Client: Let's start with the two sequences. The target is a YcxB-like protein domain-containing protein from Tenacibaculum, possibly one domain of it: MEASLKSKKYCIISSERNSYQLDLGHKTIELTFCQLLVLRKKIKYYTSFDKLEKLLNGDNYVLIFLADKSHLLYLDIPHLIELKDLIESIFI
The starting binder is a nanobody: QVQLVESGGGLVQAGGSLRLSCAASGSVDSIVLTGWYRQAPGKERELVAAITFLSGTTYYADSVKGRFTISRDNAKNTVYLQMNSLKPEDTAVYYCAALGDRPNSKYWGQGTQVTVSS

Structure prediction before any mutation:
Amino acid sequence: MEASLKSKKYCIISSERNSYQLDLGHKTIELTFCQLLVLRKKIKYYTSFDKLEKLLNGDNYVLIFLADKSHLLYLDIPHLIELKDLIESIFI
Amino acid sequence: QVQLVESGGGLVQAGGSLRLSCAASGSVDSIVLTGWYRQAPGKERELVAAITFLSGTTYYADSVKGRFTISRDNAKNTVYLQMNSLKPEDTAVYYCAALGDRPNSKYWGQGTQVTVSS
């Protein structure tokens, strides 16, 4: 079953049972389900309460390796929150 | 641009309840996260609770878990903080804050006073 989920800037397309396409606008990353779970864990770490508290008091960014280090993402905090929101909506 | 207006503060006895409201206007579609901060006299501003726009995931400071609930009404572009079992230590000015989807798009309300008497 194919499905897509969208945010203001990002989209995730499930084209096969174990394949997800993360569309970041100018870049598309294919993830297996296991790689999606790894990304979800990394996102949860960087969106912890302590880091969210700093979000509104300063400017921060994160670097995240995905797809077994085949891709590197540079995300400022607003984009990190948007990506987190999108990924979590998959598991609702 | 986004404007935030807080309401619902006031004086309440310990053990009581209050509900704060944060109404957003303007470019509200740009909001990614809305939260409540508080600042007591002589103390640093601290995050109390936050809610994300897309999934509605909530976050709470340990000091308010189980007592405060953040929620939203998207039709009214309003975020609420339900504060139950209030303690004198909760006395502070409460600020609504929103993070937008563009760099440096951070918005603050003017604050609403909450005073909890013993």
Where does it sit?

Consultant: It sits on a mostly helical face of the target. Target residues F49, L52, E53 and L56 line one side, and P78, I81, K84, D85 and L86 the other, with loop residues K8, K9, G58 and D59 at the edges. The binder reaches them with its three CDR loops and some framework residues, such as L47. Binder numbers simply count along the chain, not by an antibody scheme. The structures are models, and every binding change discussed here is a computed expectation, not a laboratory measurement.

Client: The first step joins two changes, S55->T/N104->S, in CDR2 and CDR3. What's the pair likely to do to binding?

Consultant: Likely nothing much; it is predicted to come out about the same, so the start remains the best design so far. S55 bonds to target D85 through both backbone and side chain. T55 keeps only the side-chain bond, but packs on D85 and S89. N104 merely grazes D59, and S104 has no lasting contact. K106 also loses its salt bridge with D59. Small polar residues replace small polar residues, which may be why little shifts.

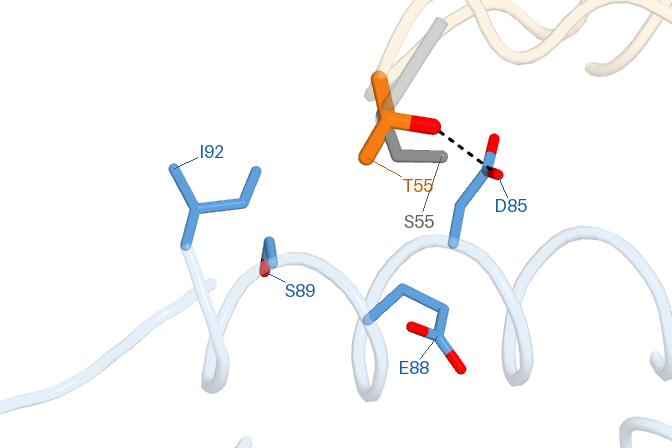
S55->T in close-up, with the old side chain gray, the new one orange, and target residues D85, E88, S89 and I92 blue. Throughout, dashed lines are the polar contacts of just the one model drawn; the description keeps to bonds found in a majority of the models.

Client: Next is S55->L alone. Is this variant better, worse, or the same as the best design so far?

Consultant: Better, by prediction, and it becomes the best design so far. The backbone bond to D85 stays and the side-chain bond goes, while L55 packs on D85 and S89. Nearby, T57 gains a hydrogen bond to D85. There are losses too: L54's backbone bond to D85, D101's to K9, and the K106 salt bridge with D59. The likely gain is the larger nonpolar surface leucine lays against the target.

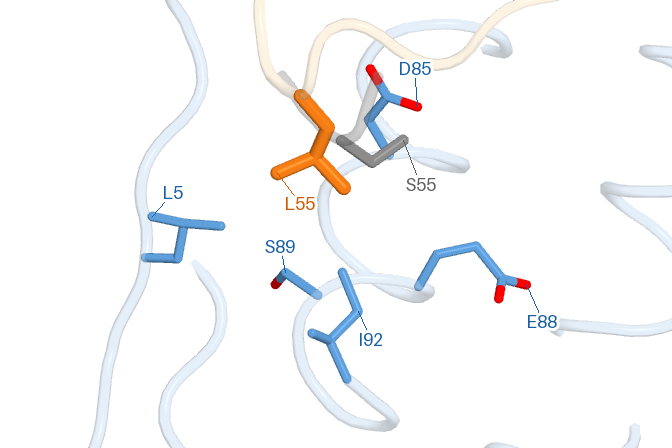
S55->L in close-up, with target residues L5, D85, E88, S89 and I92.

Client: S30->D puts an acid in CDR1. Could it weaken the interaction with the target?

Consultant: Unlikely; binding is expected to stay similar, and the change is not kept. Both S30 and D30 only skim target K8. An acid near a lysine sounds attractive, but with so slight a contact the opposite charges probably have little to work with.

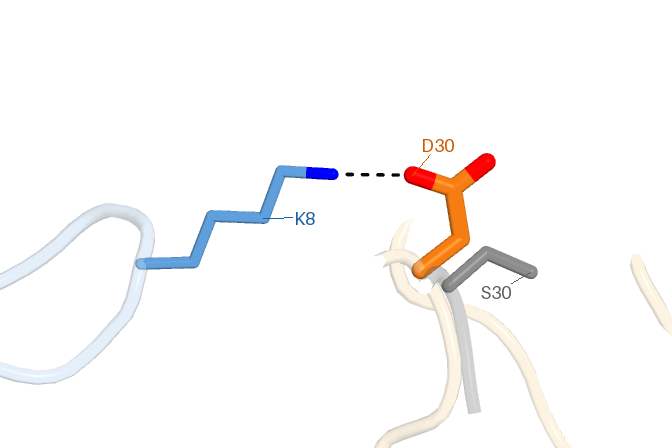
S30->D in close-up, with target residue K8.

Client: Now Y59->K, in CDR2. How does it alter the interaction between binder and target?

Consultant: The interaction is greatly diminished in the prediction, so Y59 stays. Y59 packs on target L52 and hydrogen-bonds to K84. With K59 the model settles on no reliable placement, so its new contacts can't be read. A plausible reason is that lysine gives up the aromatic ring and brings a positive charge towards K84, which is positive too.

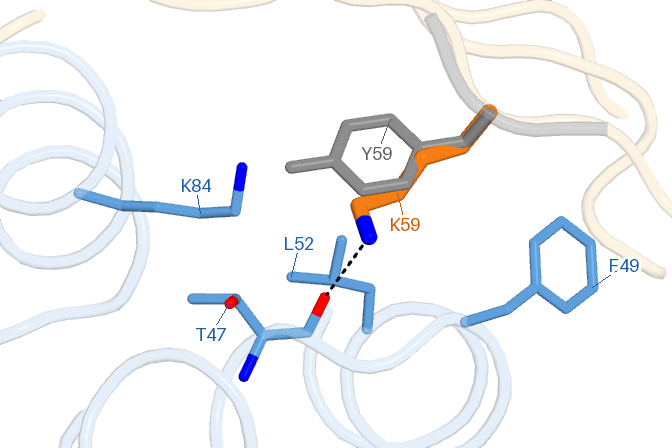
Y59->K in close-up, with target residues T47, F49, L52 and K84.

Client: The next step pairs L55->W/Y59->H, both in CDR2. What is that likely to do to binding?

Consultant: Likely diminish it, by a large margin, and the pair is dropped. L55 packs on D85 and S89, and Y59 holds L52 and K84. Neither replacement is placed with confidence. Tryptophan may be too bulky for leucine's place, but the two changes come together, so the blame can't be divided.

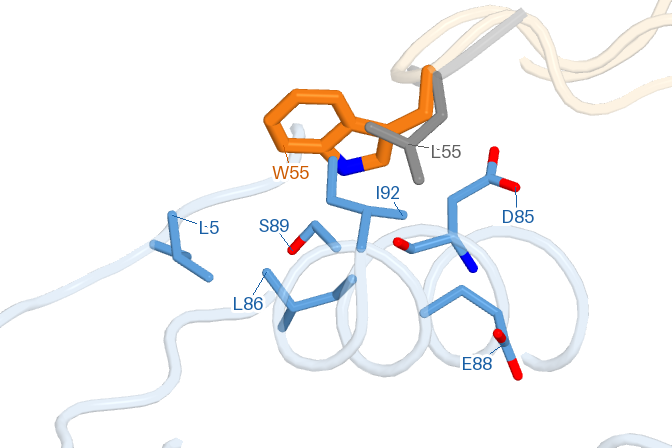
L55->W in close-up, with target residues L5, D85, L86, E88, S89 and I92.

Client: I31->Y, in CDR1. Better, worse, or the same as the best design so far?

Consultant: About the same, by prediction, so I31 stays. Neither residue holds a lasting contact with the target here. Around it, D29 packs on K8, D101 on K9 and L54 on L86, while T52 loses its packing on I81. A side chain with no firm partner probably has little influence, even when it grows.

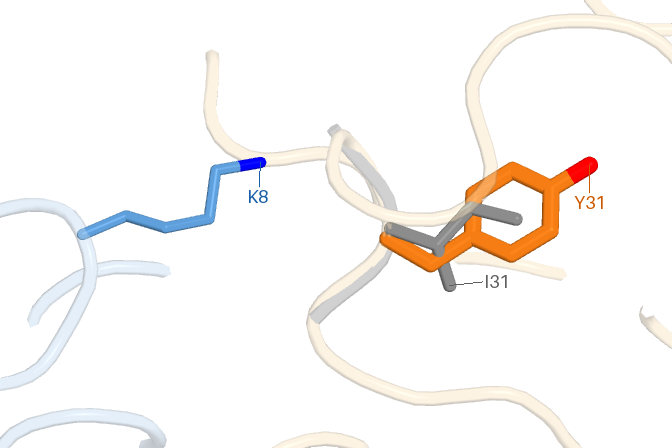
I31->Y in close-up, with target residue K8.

Client: K106->Y, in CDR3. Could it weaken the interaction?

Consultant: Unlikely; it is expected to stay similar, and K106 is retained. K106's side chain bonds to the backbone of target L55 and packs on L56. Y106 only brushes L56 and G58, and Y37 loses its packing on L56, though L54 gains packing on L86. Those contacts look poorer, so they don't really explain a level result.

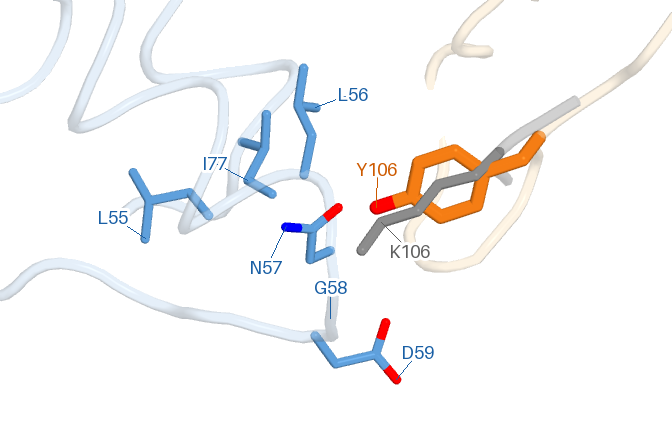
K106->Y in close-up, with target residues L55, L56, N57, G58, D59 and I77.

Client: Two changes again: D29->E/L54->I, in CDR1 and CDR2. How do they alter the interaction?

Consultant: It is diminished in the prediction, and neither change is kept. E29 makes the same backbone bond to K8 as D29. L54 packs on D85, whereas I54 has only glancing contact with D85 and S7. K106 regains a salt bridge with D59, yet the pair still ranks lower. The weaker contact at 54 is a reasonable suspect, but the pairing leaves that unproven.

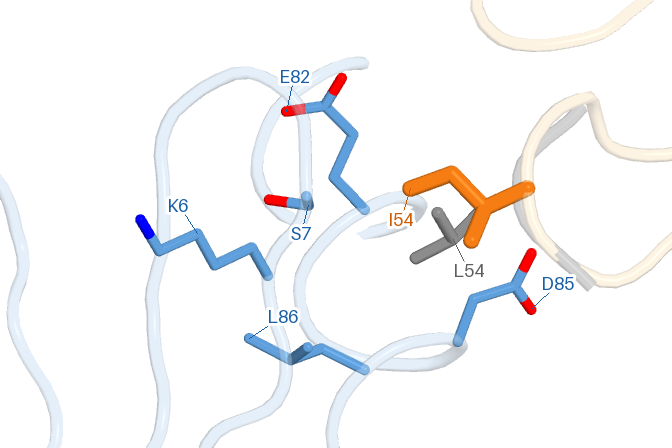
L54->I in close-up, with target residues K6, S7, E82, D85 and L86.

Client: D29->S on its own, then. What's it likely to do to binding?

Consultant: Likely nothing; the prediction is about level, and D29 stays. D29's backbone bond to K8 disappears and S29 has no lasting contact, while L54 gains packing on L86. That single bond at the edge is probably worth little by itself.

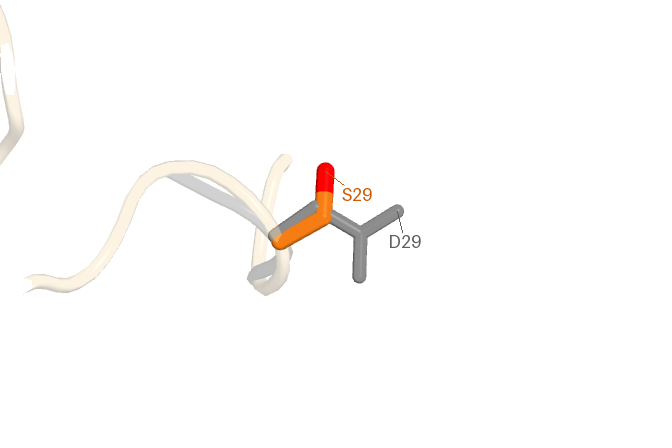
D29->S in close-up, with no target residue near enough to be drawn.

Client: I31->L, back in CDR1. Better, worse, or the same?

Consultant: The same, or close to it, by prediction, and I31 is kept. I31 has no firm contact in this design, and L31 just touches K8. The two side chains are alike in size and greasiness, so a small effect makes sense.

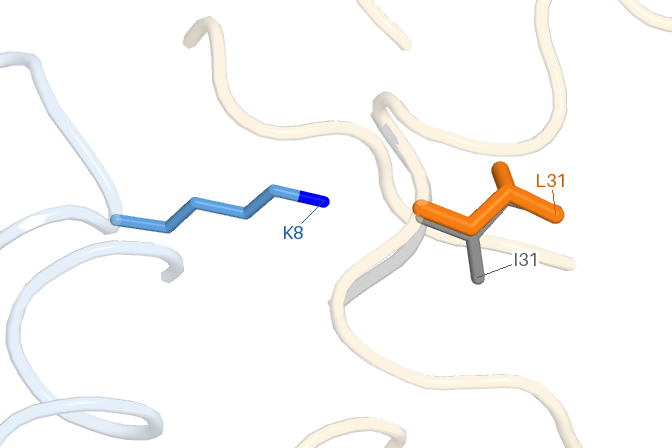
I31->L in close-up, with target residue K8.

Client: Now L54->F/P103->K, in CDR2 and CDR3. Could this pair weaken the interaction?

Consultant: Unlikely; it should strengthen it, and both changes join the best design so far. L54 packs only on D85, while F54 packs on K6, S7, D85 and L86. P103 has no lasting contact, and K103 hydrogen-bonds to target Y61. L55 also reaches E88, and D101 packs on K9. Phenylalanine's broad ring probably suits this surface, but the predicted gain belongs to the pair.

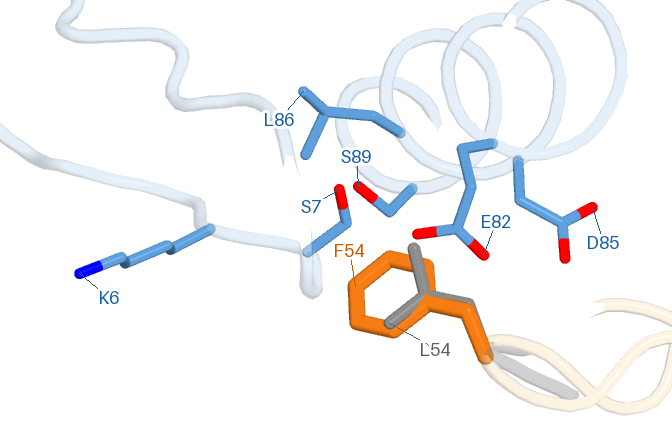
L54->F in close-up, with target residues K6, S7, E82, D85, L86 and S89.

Client: S105->R, in CDR3. How does it alter the interaction?

Consultant: It is enhanced, by prediction, and R105 is carried forward. Oddly, neither S105 nor R105 has a lasting contact with the target. The visible gains are next door: N104's side chain bonds to the backbone of I77, and K106 packs on L56. Those may contribute, but the arginine's own role remains unexplained.

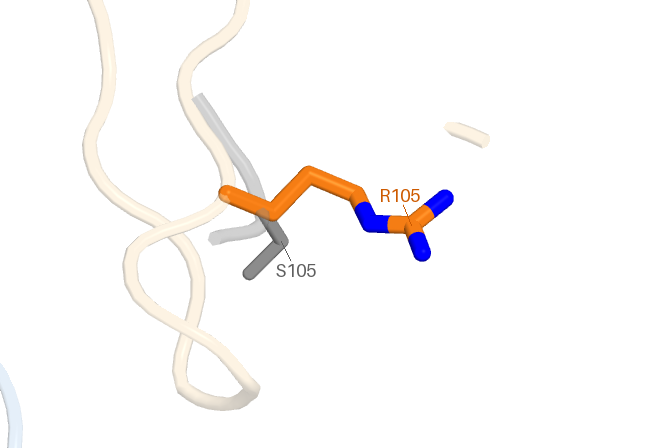
S105->R in close-up, with no target residue near enough to be drawn.

Client: L55->Y returns to CDR2. What's it likely to do to binding?

Consultant: Likely diminish it, and heavily, so L55 stays. L55 now packs on D85, E88, S89 and I92 and keeps its backbone bond to D85. Y55 can't be placed with any confidence. Tyrosine is larger and carries a polar hydroxyl, which probably fits poorly where leucine is so well packed.

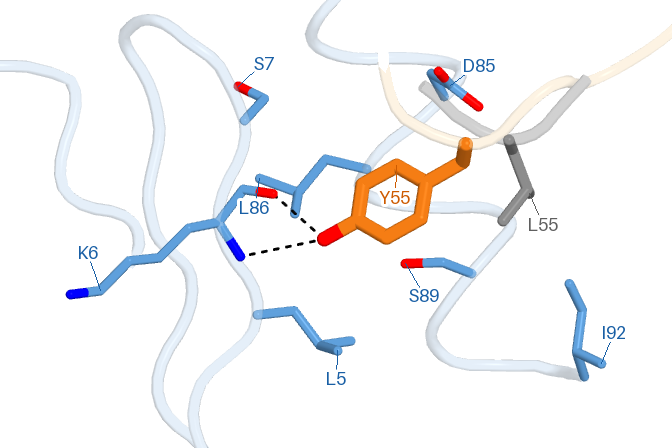
L55->Y in close-up, with target residues L5, K6, S7, D85, L86, S89 and I92.

Client: G100->L, in CDR3. Is it better, worse, or the same as the best design so far?

Consultant: Better, in the prediction, and L100 is carried forward. The contacts don't show why: G100 and L100 both just touch target P78, and K106 even loses its packing on L56. Leucine does add nonpolar surface near a proline, but that is only a tentative explanation.

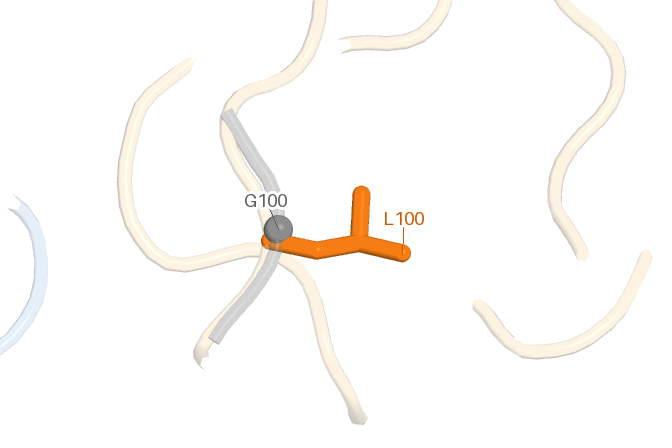
G100->L in close-up, with no target residue near enough to be drawn.

Client: K106->Y comes up again, now in this changed design. Could it weaken the interaction?

Consultant: Yes, it likely weakens it, and by a lot, so K106 stays. K106's side chain bonds to the backbone of L56. Y106 packs on L56 instead, and L33 loses its packing there. Losing lysine's polar bond may hurt, but the same swap is predicted neutral earlier. The surroundings evidently matter, and the contacts don't account for so large a drop.

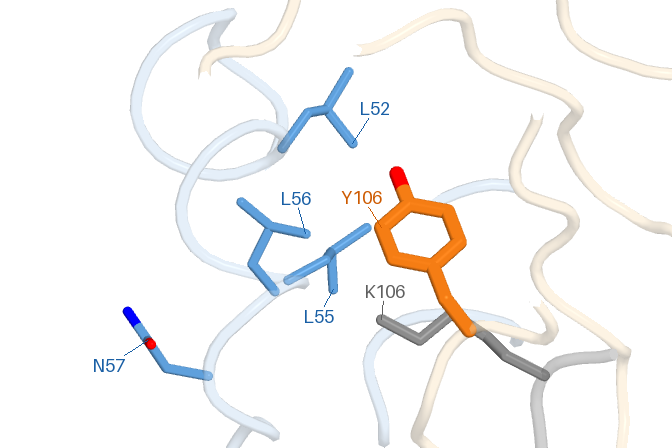
K106->Y in close-up, with target residues L52, L55, L56 and N57.

Client: And I31->D, in CDR1? How does it alter the interaction?

Consultant: It is diminished in the prediction, and I31 stays. I31 now makes a backbone bond to K8, and D31 has no lasting contact. Tyrosine and leucine are both tolerated here, so the likely trouble is swapping a largely nonpolar side chain for a small charged one.

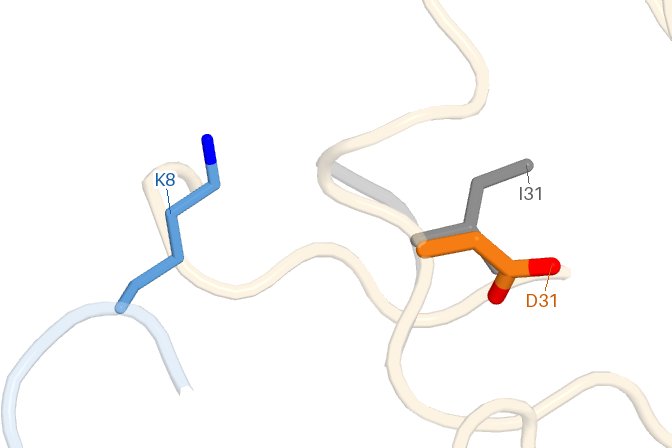
I31->D in close-up, with target residue K8.

Client: Which design stands at the end?

Consultant: The one carrying S55->L, L54->F, P103->K, S105->R and G100->L. It is predicted to bind far better than the start, though whether it binds at all is untested. Its sequence is: QVQLVESGGGLVQAGGSLRLSCAASGSVDSIVLTGWYRQAPGKERELVAAITFFLGTTYYADSVKGRFTISRDNAKNTVYLQMNSLKPEDTAVYYCAALLDRKNRKYWGQGTQVTVSS

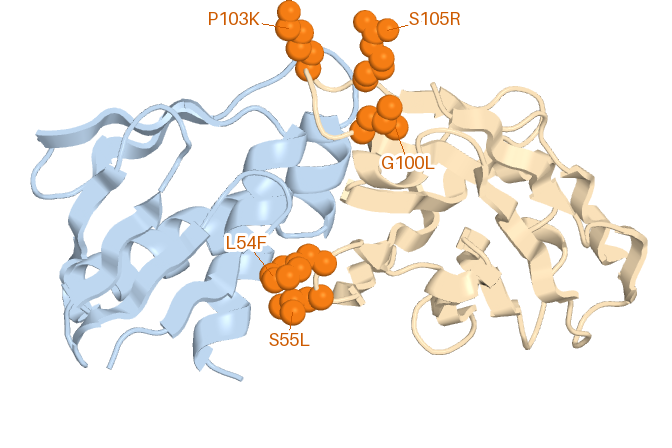
The whole final complex, with the target pale blue, the binder pale orange, and the side chains that differ from the start shown as orange spheres.

Client: So what does this target want from a binder?

Consultant: The predictions favor a nonpolar CDR2 tip against the helix around D85. Position 55 wants leucine: threonine brings no gain in its pair, tyrosine costs heavily alone, and tryptophan fails in a pair. Position 54 seems to want a broad nonpolar side chain, though phenylalanine and isoleucine are each tried only alongside another change. Position 59 should stay tyrosine, to pack on L52 and bond to K84; lysine there is strongly disfavored, and histidine fails in its pair.

In CDR1, position 31 accepts isoleucine, leucine or tyrosine but not aspartate, while 29 and 30 look forgiving. In CDR3, lysine is the safer choice at 106, leucine at 100 and arginine at 105 are favored for reasons the contacts leave open, and lysine at 103 is unproven by itself. N104 bonds to D59 and to the backbones of N60 and I77 in the final model, so it seems worth keeping, although serine there does no evident harm in the first pair.

V32, L33, L47 and L99 supply nonpolar packing along F49, L56, P78 and I81. They are never changed, so keeping them is sensible but untested. Above all, avoid putting a positive charge beside K84 or a bulky aromatic at 55.